# Tuning a nanobody against ThiS

The target is the sulfur carrier protein ThiS from Bacillota, and the binder is a 126-residue nanobody. Every structure and outcome here comes from computation, with nothing measured experimentally.

Target sequence: MVVEVRLYATLRRYTPTRPNGVITVEVPAGITVLDLVKKIEVDPTEIHLIMINGIGCELEKIICDGDRVGLFPPVGGG

Starting design: EVQLLESGGGLVQAGDSLRLSCAASGRLFSEYAMGWFRQAPGKEREFVAAIDRFEGTTYYADSVKGRFTISRDNAKNTVYLQMNSLKPEDTAIYYCAARVGIRPRLIRLPEKYDYWGQGTQVTVSS

Co-folded model of the target and the binder:
Amino acid sequence: MVVEVRLYATLRRYTPTRPNGVITVEVPAGITVLDLVKKIEVDPTEIHLIMINGIGCELEKIICDGDRVGLFPPVGGG
Amino acid sequence: EVQLLESGGGLVQAGDSLRLSCAASGRLFSEYAMGWFRQAPGKEREFVAAIDRFEGTTYYADSVKGRFTISRDNAKNTVYLQMNSLKPEDTAIYYCAARVGIRPRLIRLPEKYDYWGQGTQVTVSS
């Protein structure tokens, strides 16, 4: 399945050639947000808030084809 | 699923140049980091060069720096390896690979690549 991932704030350092922080990835169907985060090599401890299609969720949420996943780091400290 | 097909290998003499191509399937090519690895007989697969997604940063093994150039053409779903000043020690099977991971420090590690081509033989005679 294909998922759009938007990286916010300090997470954008992983995609320096994409100023909007958006990447599109192909992943197996039926995976969770945690599985996606590990697959793209973002450290789960760097994530404070997760949104799928604008709705907040937990790492255990199962992702569907065409979902838009926003990953937000902790605010403060830096 | 991405499928990768290498081409352009062959038998050449030391000092010659070769250009390898890797054609990729699918519409997400620009979203992958791409790498070239090689494996000589009796040796482990080693990193040669990589290019990050989009118009990304390039990375080279010290043994090929200044001689090899990796590039990508996102419109043609193709990654290239221009190999100049070839030496007999460059003799190997060259593999194209693609990865979804985004951490730059891991781009040199073959176990961090998700899709692999069949390989193309490059033989450099003295």

Numbering runs sequentially along each chain, without an antibody scheme. The binder's CDR1 lies against target V2 and I23 to E26, and its E31 and CDR2 residue F54 both reach target R18. CDR3 meets target Y14, K39 to V42 and E46. Each design is compared with the best so far, called the reference.

## 1. I102->L

All told, the I102->L variant is predicted to bind the target far more weakly. In CDR3, I102 rests against target Y14 and V42 while its backbone hydrogen-bonds to I40 and E41. With leucine, no reliable pose emerges. Both residues are hydrophobic and equal in size, so isoleucine's branching next to the backbone may be what fits.

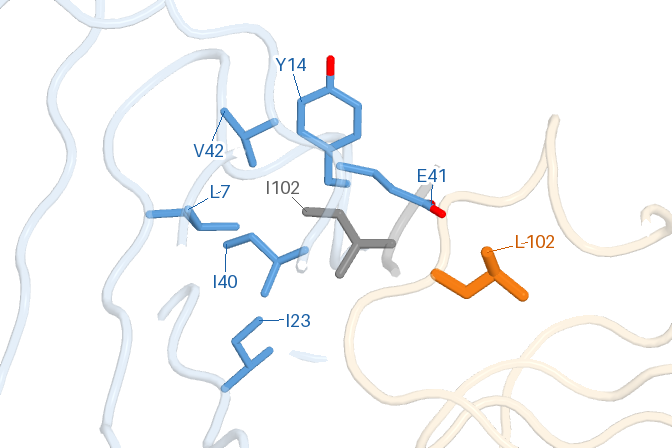
I102->L overlaid on the earlier pose near target Y14, I40 and V42, with the old side chain gray, the new one orange and target residues blue. The close-ups each come from a single predicted structure, whose polar contacts are dashed; the text goes by what most predictions agree on, which may be fewer bonds.

## 2. G101->V

With G101->V, the binder is expected to bind much less tightly. CDR3's G101 only grazes target K39, I40 and E41, yet the valine variant cannot be placed with confidence. A side chain may crowd this spot or prevent a backbone bend that glycine allows.

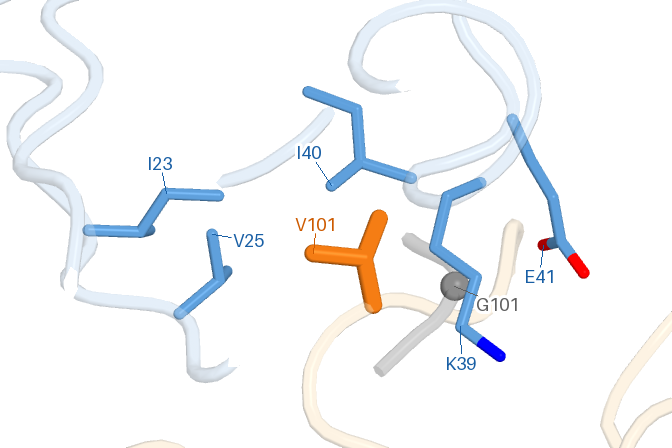
G101->V overlaid on the earlier pose near target K39, I40 and E41.

## 3. R103->N

R103->N improves predicted binding. CDR3's arginine hydrogen-bonds to target Y14 and E41 and forms a salt bridge with E46. Asparagine gives up that bridge and the side-chain hydrogen bonds, but still touches Y14 and E41 and keeps its backbone bond to E41. Binder V100 now reaches target V25, and I102 reaches target I23, suggesting that a shorter residue lets the loop settle closer. This design becomes the reference.

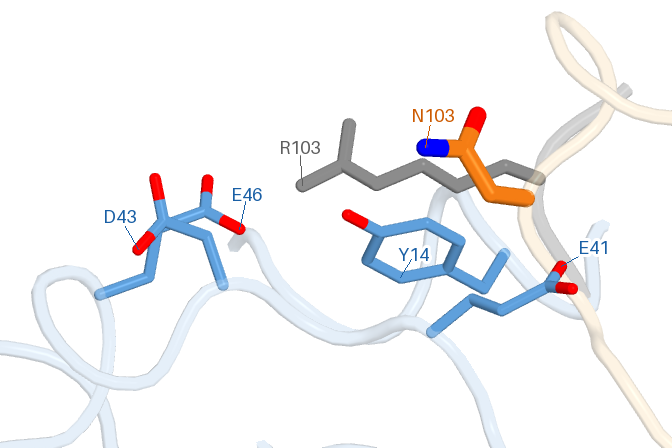
R103->N beside target Y14, E41 and E46.

## 4. L28->T + V100->L + K112->R

All told, this variant is modelled as binding far more weakly. In the reference, CDR1's L28 contacts target V2 and T24, while in CDR3, V100 contacts target V25 and K39 and K112 brushes E41. The variant has no dependable pose. Altered hydrophobic packing could be responsible, but the three effects cannot be separated.

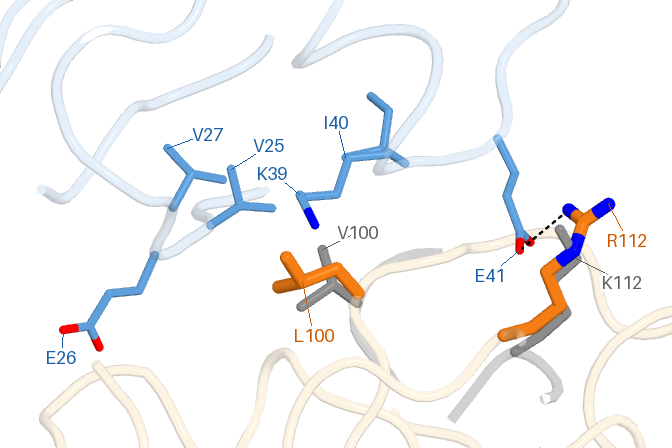
V100->L and K112->R near target V25, K39 and E41.

## 5. E31->I + E55->D + L106->T

With these mutations, the binder appears in the model to bind less tightly. At CDR1 position 31, isoleucine still touches target T24 but loses the hydrogen bond to its backbone and the salt bridge to R18. CDR2's D55 gains contact with target T17, and CDR3's T106 adds a hydrogen bond to target E41. Among other shifts, binder V100 leaves target V25. The losses may outweigh the gains, though no mutation is tested alone.

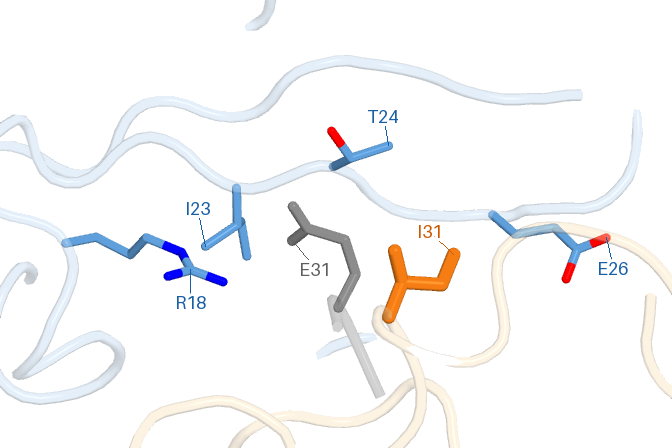
E31->I beside target R18 and T24.

## 6. I102->R

I102->R impairs predicted binding. Arginine keeps the backbone bond to target I40, adds one to E41 and still touches I23. However, it loses isoleucine's packing with Y14, I40 and V42, and binder V100 slips off target V25. Backbone bonds apparently cannot make up for a well-fitted hydrophobic side chain.

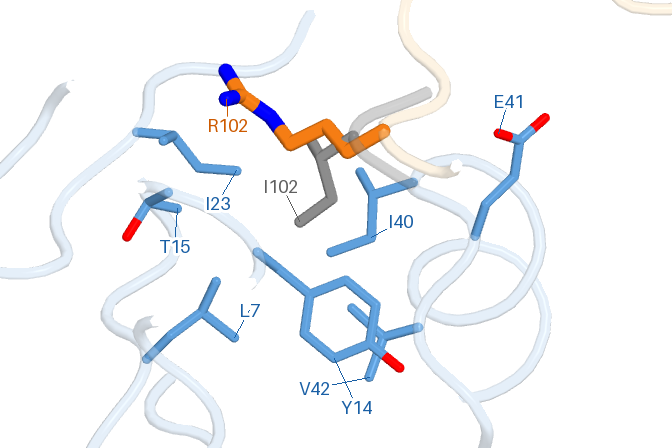
I102->R among target Y14, I23, I40 and V42.

## 7. R27->Y + E31->V + Y32->R

All told, this CDR1 variant is predicted to bind far more weakly. In the reference, R27 has no lasting target contact, Y32 skims target E26, and E31 bonds to target R18 and T24. No convincing complex forms. Valine cannot supply glutamate's polar bonds, but the other mutations may also contribute.

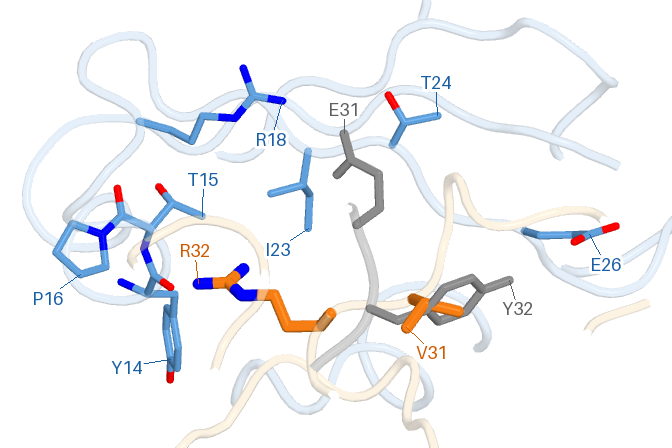
E31->V and Y32->R overlaid on the earlier pose near target R18, T24 and E26.

## 8. I102->E

With I102->E, the binder is expected to bind much less tightly. Isoleucine sits among target Y14, I23, I40 and V42, whereas the glutamate variant finds no settled position. Burying a charge in these largely nonpolar surroundings is probably costly, especially near the target's acidic E41.

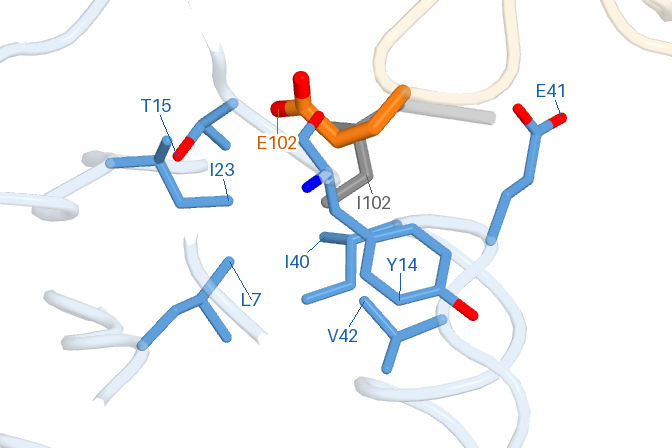
I102->E among target Y14, I23, I40 and E41.

## 9. E31->L + E55->D + G101->L

This combination sharply impairs predicted binding, and its pose is uncertain. Leucine cannot reproduce E31's bonds to target R18 and T24, while E55 has no stable contact to lose. G101->L adds bulk beside target K39 to E41, where valine alone was already very unfavorable. Either leucine could explain the result.

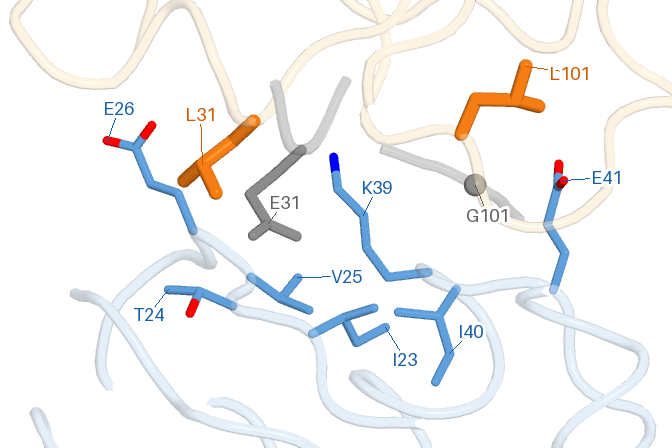
E31->L and G101->L near target T24, K39, I40 and E41.

## 10. L28->D

All told, the L28->D variant is computed to bind more weakly. Leucine lies against V2 and T24 on the target's strands, while aspartate makes no sustained contact. A short, charged side chain seems poorly suited to covering this patch, particularly with target E26 nearby.

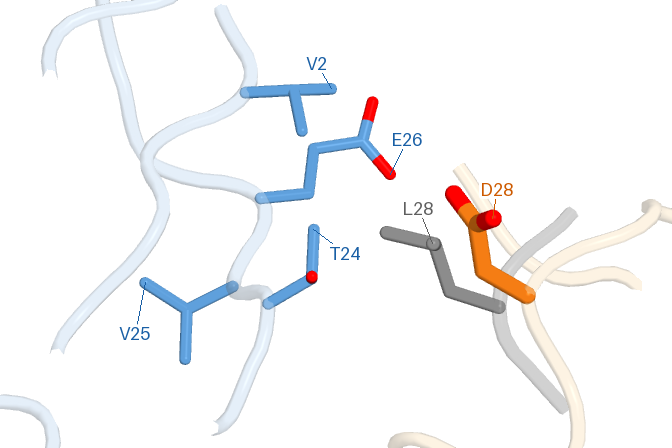
L28->D beside target V2, T24 and E26.

## 11. N103->S + L109->R + K112->R

With these CDR3 mutations, the binder is predicted to bind far more tightly. S103 loses contact with target Y14 but keeps its packing and backbone bond with E41. R112 lies against E41 and forms a salt bridge, where lysine made only glancing contact. Position 109 stays off the target before and after. Elsewhere, binder S30 gains a backbone hydrogen bond to target R18, and F54 adds target T15 and P16.

The new bridge is a plausible contributor, although the credit belongs to the whole set. K112->R also appears in design 4, so it does not guarantee a gain. This design becomes the reference, with all three mutations carried forward.

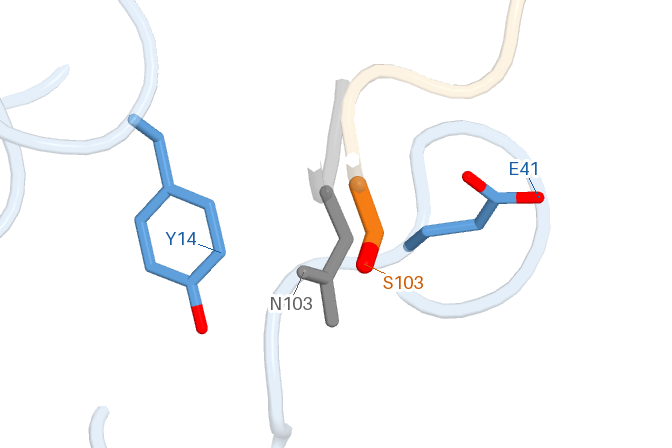
N103->S beside target Y14 and E41.

## 12. L28->H + F54->T + R99->H

These mutations greatly impair predicted binding, leaving no trustworthy pose. In the reference, L28 covers target V2 and T24, F54 spreads over target T15 to R18 and I23, and CDR3's R99 forms a salt bridge with target E41. Histidine is more polar than leucine and, unlike arginine, mostly neutral, while threonine is much smaller than phenylalanine. Any of these differences could matter.

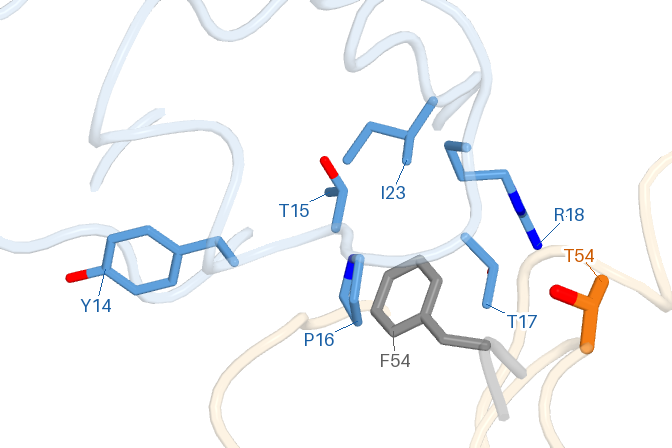
F54->T overlaid on the earlier pose near target T15 to R18 and I23.

## 13. R99->N

All told, the R99->N variant is modelled as binding far more weakly. Asparagine lacks the charge and reach for arginine's salt bridge to target E41, and the binder is no longer placed reliably. As a single mutation, this suggests that the bridge helps anchor CDR3.

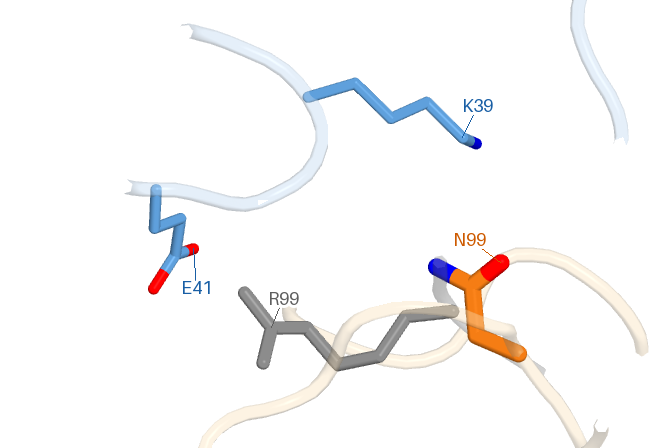
R99->N near target K39 and E41.

## 14. F54->L + E55->D + S103->N

With these mutations, the binder is expected to bind much less tightly. L54 retains target T15 and R18 but loses P16, T17 and I23. D55 contacts target T17, and N103 meets target E41 just as serine does. Hydrogen bonds from binder S30 to target R18 and binder Y115 to target E26 disappear. Reduced coverage of the target loop is a likely cause, though not an isolated one.

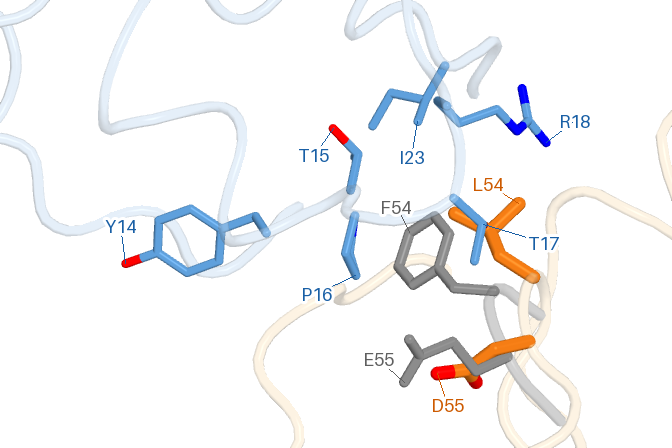
F54->L and E55->D beside target T15 to R18 and I23.

## 15. F54->Y + R99->Y + D114->N

This trio severely impairs predicted binding, and no credible pose remains. Y54 adds a hydroxyl to the ring that covers target T15 to R18. The other mutations remove the CDR3 charges that pair R99 with target E41 and D114 with target K39. Given design 13, losing R99 could suffice, so the other two remain unresolved.

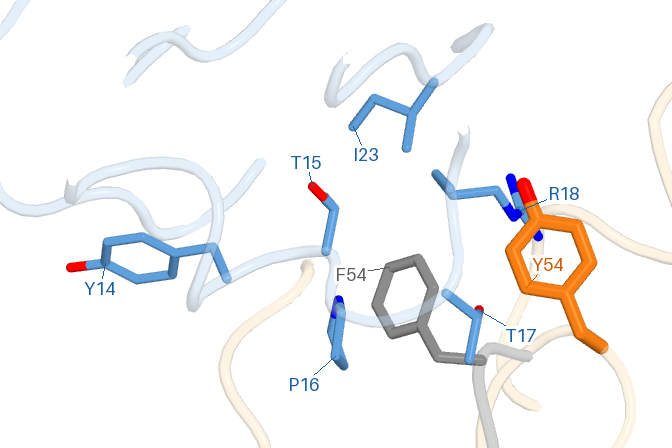
F54->Y overlaid on the earlier pose near target T15 to R18 and I23.

## 16. R112->I

All told, the R112->I variant is predicted to bind far more weakly. Arginine both lies against target E41 and pairs with its charge. Isoleucine cannot form that salt bridge, and the model finds no firm placement, supporting a role for the bridge in design 11.

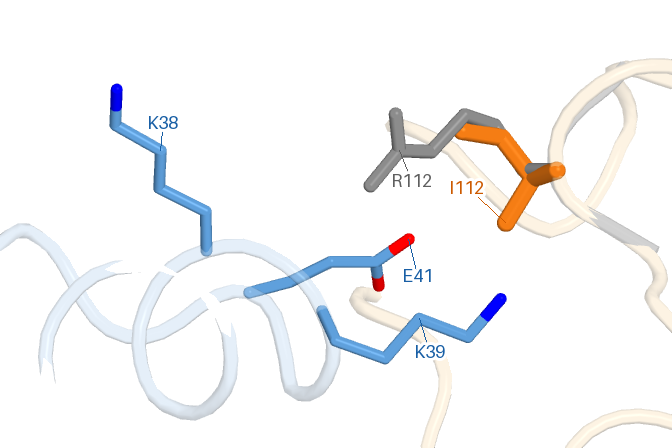
R112->I overlaid on the earlier pose near target K38, K39 and E41.

## What this target wants

Design 11 is the best overall, carrying R103->S + L109->R + K112->R relative to the start. Its modelled interface is confident, and its predicted binding is far stronger than the starting design's.

Final design: EVQLLESGGGLVQAGDSLRLSCAASGRLFSEYAMGWFRQAPGKEREFVAAIDRFEGTTYYADSVKGRFTISRDNAKNTVYLQMNSLKPEDTAIYYCAARVGISPRLIRRPERYDYWGQGTQVTVSS

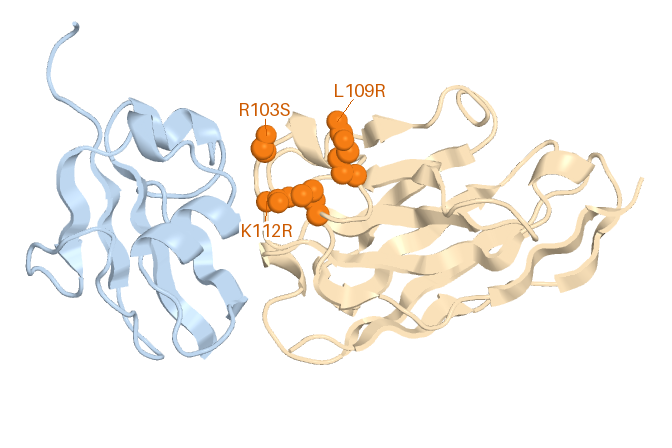
The final complex, with the target pale blue, the binder pale orange and side chains that differ from the start as orange spheres.

The predictions favor a CDR3 built around target E41, with arginines at binder positions 99 and 112 and a small polar residue at 103. They favor glycine at 101, isoleucine at 102 against target Y14, and a hydrophobic leucine at 28 over target V2 and T24. Evidence from combined mutations, which is less direct, supports keeping F54 across the target's T15 to R18 loop, E31 paired with target R18, and D114 paired with target K39.

The predictions disfavor adding bulk at 101, placing a charge at 28 or 102, and removing either arginine that pairs with target E41. Even leucine at 102 fares poorly, so shape appears to matter there as well as hydrophobicity.